A lysine sits in the middle of this helical site, its long, charged side chain flanked by hydrophobic residues. The target is a DUF86 domain-containing protein from Chloroflexota, and its partner is a 65-residue minibinder. Nothing here is measured; every structure and outcome is computed.

Target: MTRGLYMRRSPERDRVHLLRMRDAAQYAQQFAAGREIEELNTDIQFRMALVKAVELIGESARRTSDELRSQQPQLPWKKMIGMRNVLVHNYWAIEQDEFWDAVQNHIPALITELERLIELENKRRTE

Starting binder: NDDDLFQFFALADDIFESAEKNGKPDEKDLEIFKKMAEKLKKEFSDDGNGELLKFVEDFVEDYLQ

Predicted structure:
């Protein structure tokens, strides 16, 4: 059975999508650690891995339910999904400064918020 | 080698698109994708690139396996 490929938007699947967002964000943070923006143009494996990790953040966000997103408006849902849409259609045309800013300055806070939401979902299930 | 990761992700995107459109992935593309994944995992393992190795392993397990 193919995991993840057939998962659709639903509230009962939001936890899976949050976990995937967190994992992708952690990969993006790991790949970018100690790197400079110029390396996007000189290290192809680095670029491909980082771009894919950021794309996966937005893809997982796109698969969350409307209920979850409306309850958590402090998360930048539209930005994450919008960045995924740009990357999927034309990754070479991304605004590199905006992309790098998202990775360097927004992903750490995103990971913190995702950990909190995952814990809230865990407590909800035990109540 | 430099093109291998790009081609791998390009095929993954095609498989995702086909699965969303048709309800299931193309079986031949999925088989090719799995073979490319094994090649990349071996290359990253041989190169000592544990971060990329783990990323590819998780990608295959969570999204296209």
């Amino acid at each position: 059975m193919t995991r993840g490929l057939y998962m659709r938007r639903s509230p009962e699947r939001d936890r899976v999508h949050l976990l995937r967002m967190r994992d992708a964000a952690q990969y993006a943070q790991q790949f970018a650690a100690g790197r400079e923006i110029e390396e996007l143009n000189t290290d192809i494996q680095f670029r491909m891995a980082l771009v894919k990790a950021v794309e996966l953040i937005g893809e997982s966000a796109r698969r969350t339910s409307d209920e979850l997103r409306s309850q958590q408006p402090q998360l930048p849902w539209k930005k994450m999904i919008g960045m995924r849409n740009v990357l999927v259609h034309n990754y070479w045309a991304i605004e590199q400064d905006e992309f790098w800013d998202a990775v360097q300055n927004h992903i750490p806070a995103l990971i913190t918020e995702l950990e909190r939401l995952i814990e809230l979902e865990n407590k909800r299930r035990t109540e | 080698n430099d093109d291998d990761l790009f081609q791998f992700f390009a095929l993954a995107d095609d498989i995702f698109e086909s699965a969303e459109k048709n309800g299931k992935p193309d079986e031949k593309d999925l088989e090719i994708f799995k073979k490319m994944a094994e090649k990349l995992k071996k290359e990253f393992s041989d190169d000592g690139n544990g971060e990329l190795l783990k990323f590819v392993e998780d990608f295959v397990e969570d999204y296209l396996q």

On binder helix 1, L5 and F6 rest against target M48, F9 lies along target K52, and D13 forms a salt bridge with that lysine. On helix 3, F55 nestles among target Y27, F31, A49, K52, A53 and L56. Each trial modifies the parent sequence, meaning the best design so far, and swaps always refer to the binder.

The thing to know about E20M, the first trial, is that it leaves the predicted interaction about the same. A salt bridge to target R62 gives way to packing against target M7, plausibly an even trade, and binder F55 loses touch with target A49. The parent keeps E20.

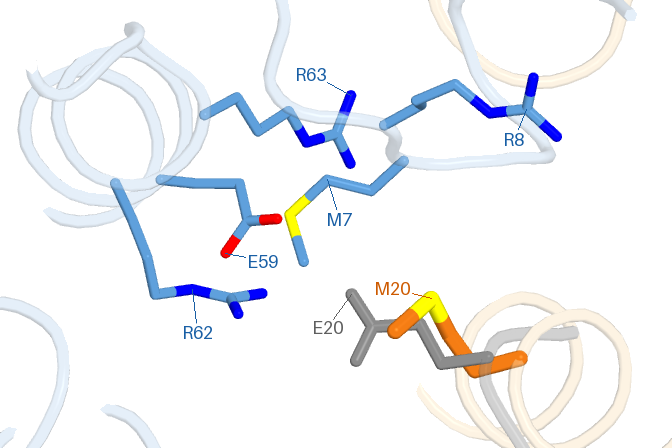
E20M near target M7 and R62, with the old side chain gray, the new one orange and target residues blue. Each close-up shows one of several predicted models, with close polar atoms joined by dashes; the text counts only contacts that most of the models share.

With L5K and F9Y together, binding is expected to drop sharply. In the parent, L5 touches target Q45 and M48 while F9 covers target K52; the variant cannot be placed reliably. Adding a charge and a hydroxyl to this greasy face probably disrupts it, though either swap could be responsible.

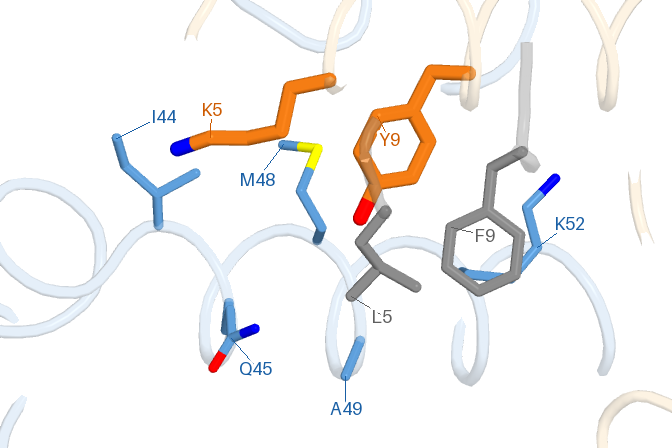
L5K and F9Y overlaid on the parent's pose, near target Q45, M48 and K52.

What happens to predicted binding with N49E and E51W is that it goes far down. Loop residue N49 has no stable target contact in the parent, and E51 only grazes target Y27, Q30 and F31. The variant has no dependable binding mode, and such sparse contacts don't explain why.

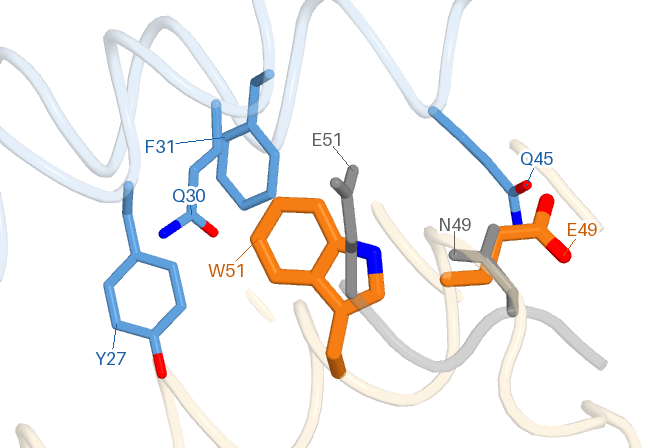
N49E and E51W overlaid on the parent's pose, near target Y27, Q30, F31 and Q45.

For P25W with L52S, the computation gives much weaker binding. P25 merely brushes target Y6, whereas L52 sits against target F31 and Q45, and the variant finds no convincing placement. Serine may strip away a hydrophobic support, but replacing a loop proline could also disturb the fold.

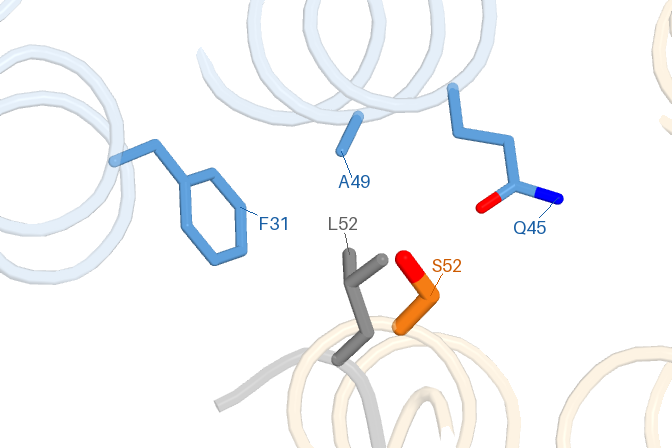
L52S beside target F31, Q45 and A49.

Predicted affinity following D13Y and D62N turns out far lower. Tyrosine cannot reproduce the salt bridge from D13 to target K52, while D62 only skims target R20. The lost charge pair is the natural suspect, but with paired swaps and no trustworthy structure, that remains an inference.

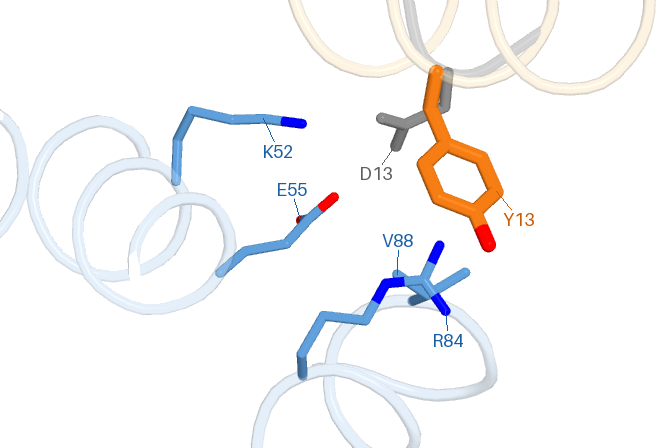
D13Y overlaid on the parent's pose, near target K52, E55 and R84.

For F6W, the predicted call is no real difference. Tryptophan touches target M48 and Y91 just as phenylalanine does, so the larger ring seems to fit without finding new partners. The starting design is still the parent sequence.

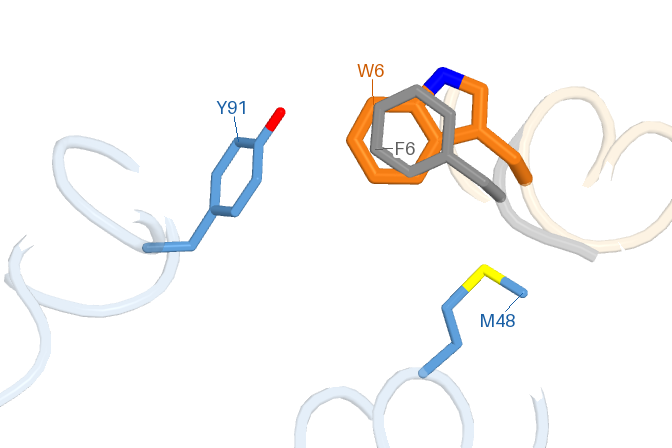
F6W beside target M48 and Y91.

The thing to know about F59I is that it strengthens the modelled interaction. Phenylalanine touches target K52 and L56, while isoleucine keeps only L56. Elsewhere, binder F9 takes over target A49 from binder F55, and binder F16 reaches target E59. The smaller side chain may let helix 1 settle more snugly. F59I joins the parent sequence.

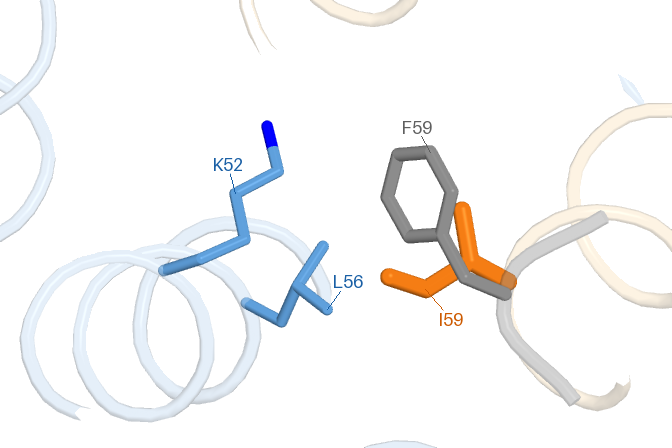
F59I beside target K52 and L56.

Once F16Y and E51L are in, binding is expected to increase. Where glutamate only grazed target Y27, Q30 and F31, leucine packs against them, a sensible match for a largely aromatic patch. Y16 keeps the old ring's packing with target E59 and R63 but drops R62. Leucine looks the likelier contributor, although neither swap is tested alone. Both carry forward.

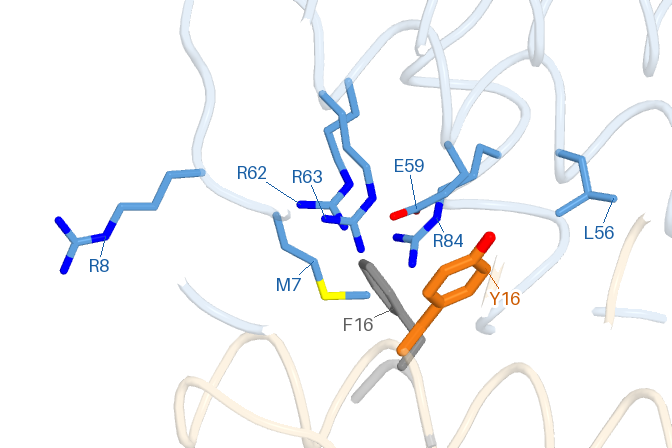
F16Y among target E59, R62, R63 and R84.

With Y63L, predicted binding more or less stays put. Neither side chain holds a lasting contact with the target here. Binder D2 picks up target M48 and binder Y16 trades target E59 for L56, with no evident net benefit, so Y63 stays.

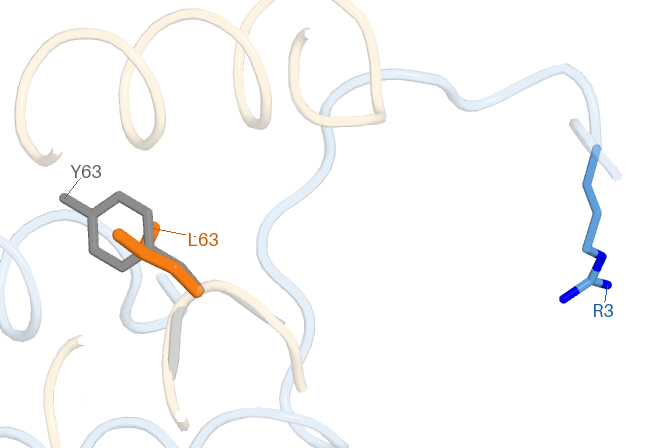
Y63L with target R3.

Computed binding for D62R plus L64W is essentially unaltered. D62 by now forms a salt bridge with target R20. Arginine gives that up but still touches R20, and adds a salt bridge to target E59, a hydrogen bond to target S60 and packing against target L56. Position 64 goes from no stable contact to brushing target R3 and G4. Despite further new contacts, including a salt bridge from binder E17 to target R84, the busier interface earns nothing, and neither swap is kept.

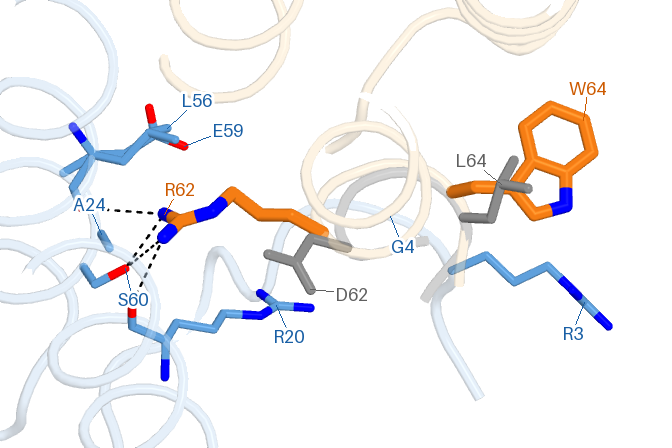
D62R and L64W with target R3, G4, R20, L56, E59 and S60.

Modelled affinity after L5V and L64A turns out lower. Valine retains leucine's contact with target M48 and adds Q45, but that glutamine loses its hydrogen bond from binder N49 and its packing with binder L52. Position 64 stays clear of the target either way. The shorter, branched valine may unsettle the region around Q45, though an effect of alanine on the fold is also possible. The parent stands.

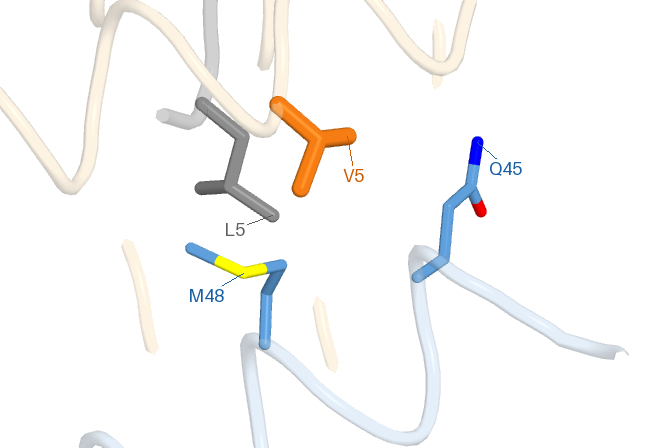
L5V beside target Q45 and M48.

On D13E with F55Y, the predicted call is far worse. E13 keeps the salt bridge to target K52 and adds one to target R84, while remaining near the like charge of target E55. Y55 gains target A49 and hydrogen bonds to the backbone of target A53, but loses packing with target K52 and L56. Accommodating the hydroxyl may pull the ring out of its seat, although the longer acid could share the blame. Both are dropped.

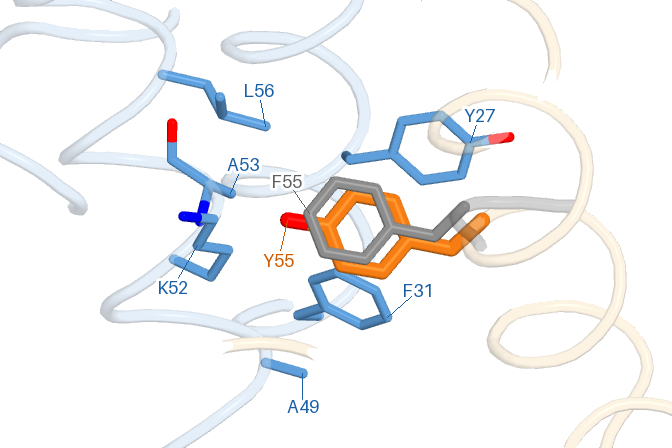
F55Y among target Y27, F31, A49, K52, A53 and L56.

The thing to know about K24S and E43Q is that they leave the predicted interaction much as it was. These positions, in a loop and on helix 2 respectively, make no persistent target contact before or after. The parent is unchanged.

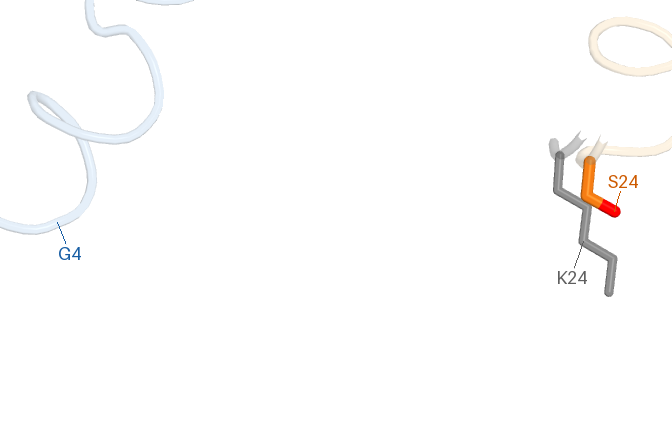
K24S with target G4.

With D2N and A19I, binding is expected to rise above that of the parent. Asparagine keeps aspartate's contact with target I44 and adds M48, while isoleucine reaches target M7, which alanine did not. Binder Y16 also gains target R84, and binder Y63 hydrogen bonds to target E59. Removing a charge beside hydrophobic residues could help, as could the added nonpolar bulk. Both swaps are kept.

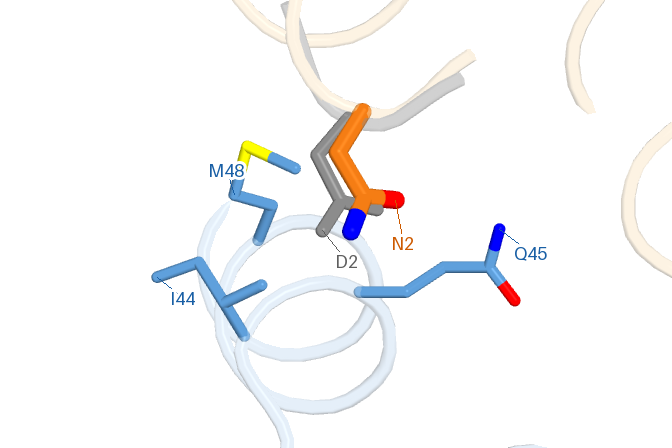
D2N beside target I44, Q45 and M48.

What happens with F9L and L51F is that modelled binding falls steeply. Each position keeps its partners: target M48, A49 and K52 for position 9, and target Y27, Q30 and F31 for position 51. However, the binder shifts, so its N2 loses target I44 and M48 and its L5 loses M48. Redistributing bulk seems to spoil the fit even though both residues remain hydrophobic. Neither swap is retained.

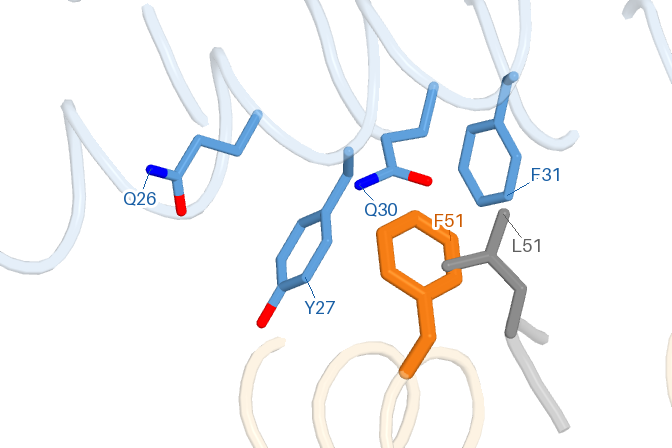
L51F beside target Y27, Q30 and F31.

For L30G with K54R, the computation gives tighter binding. Position 30 has no regular target contact either way, and R54 makes the same backbone hydrogen bond to target Y27 as lysine did. Binder Y63 gains packing with target L56, while binder I19 loses target M7 and binder D62 loses its backbone hydrogen bond to target R20. These changes don't clearly explain the gain, but both swaps carry forward.

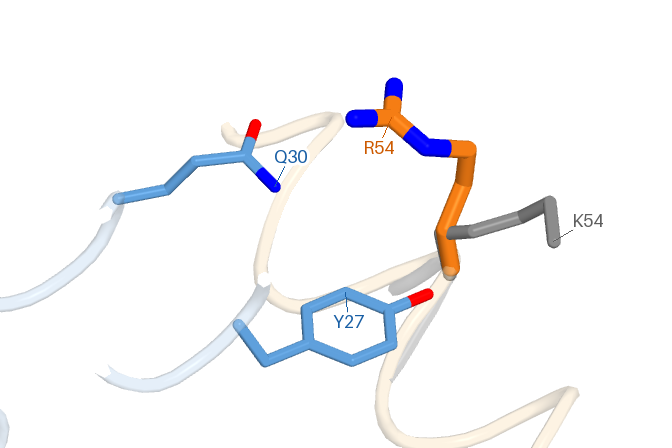
K54R beside target Y27 and Q30.

That makes the best design the one carrying D2N, F16Y, A19I, L30G, E51L, K54R and F59I. It is predicted to bind far better than the start, with a confidently modelled interface.

Final binder: NNDDLFQFFALADDIYESIEKNGKPDEKDGEIFKKMAEKLKKEFSDDGNGLLLRFVEDIVEDYLQ

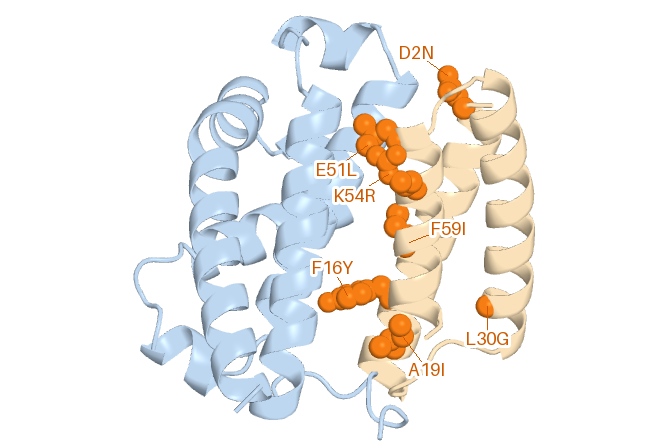
The final complex, with the target pale blue, the binder pale orange and side chains that differ from the start as orange spheres.

For this target, the predictions favor a closely fitted hydrophobic face on helices 1 and 3, edged with complementary charges. On helix 1, that means neutral N2, L5 and an aromatic residue at position 6 around target M48, with F9 and acidic D13 meeting target K52 and Y16 lying against target E59, R63 and R84. On helix 3, it means leucines at 51 and 52 against target F31, phenylalanine at 55 between target Y27 and L56, and the compact isoleucine at 59. The outer salt bridges from binder positions 20 and 62 appear replaceable when other contacts compensate.

The predictions argue against adding polarity at binder positions 5, 9, 52 and 55, shrinking 5 or 9, replacing D13, or putting a large aromatic at 51. Those warnings all come from paired swaps, so treat each as provisional. Overall, the models favor side chains that match the size and polarity of the central patch over ones that simply add contacts.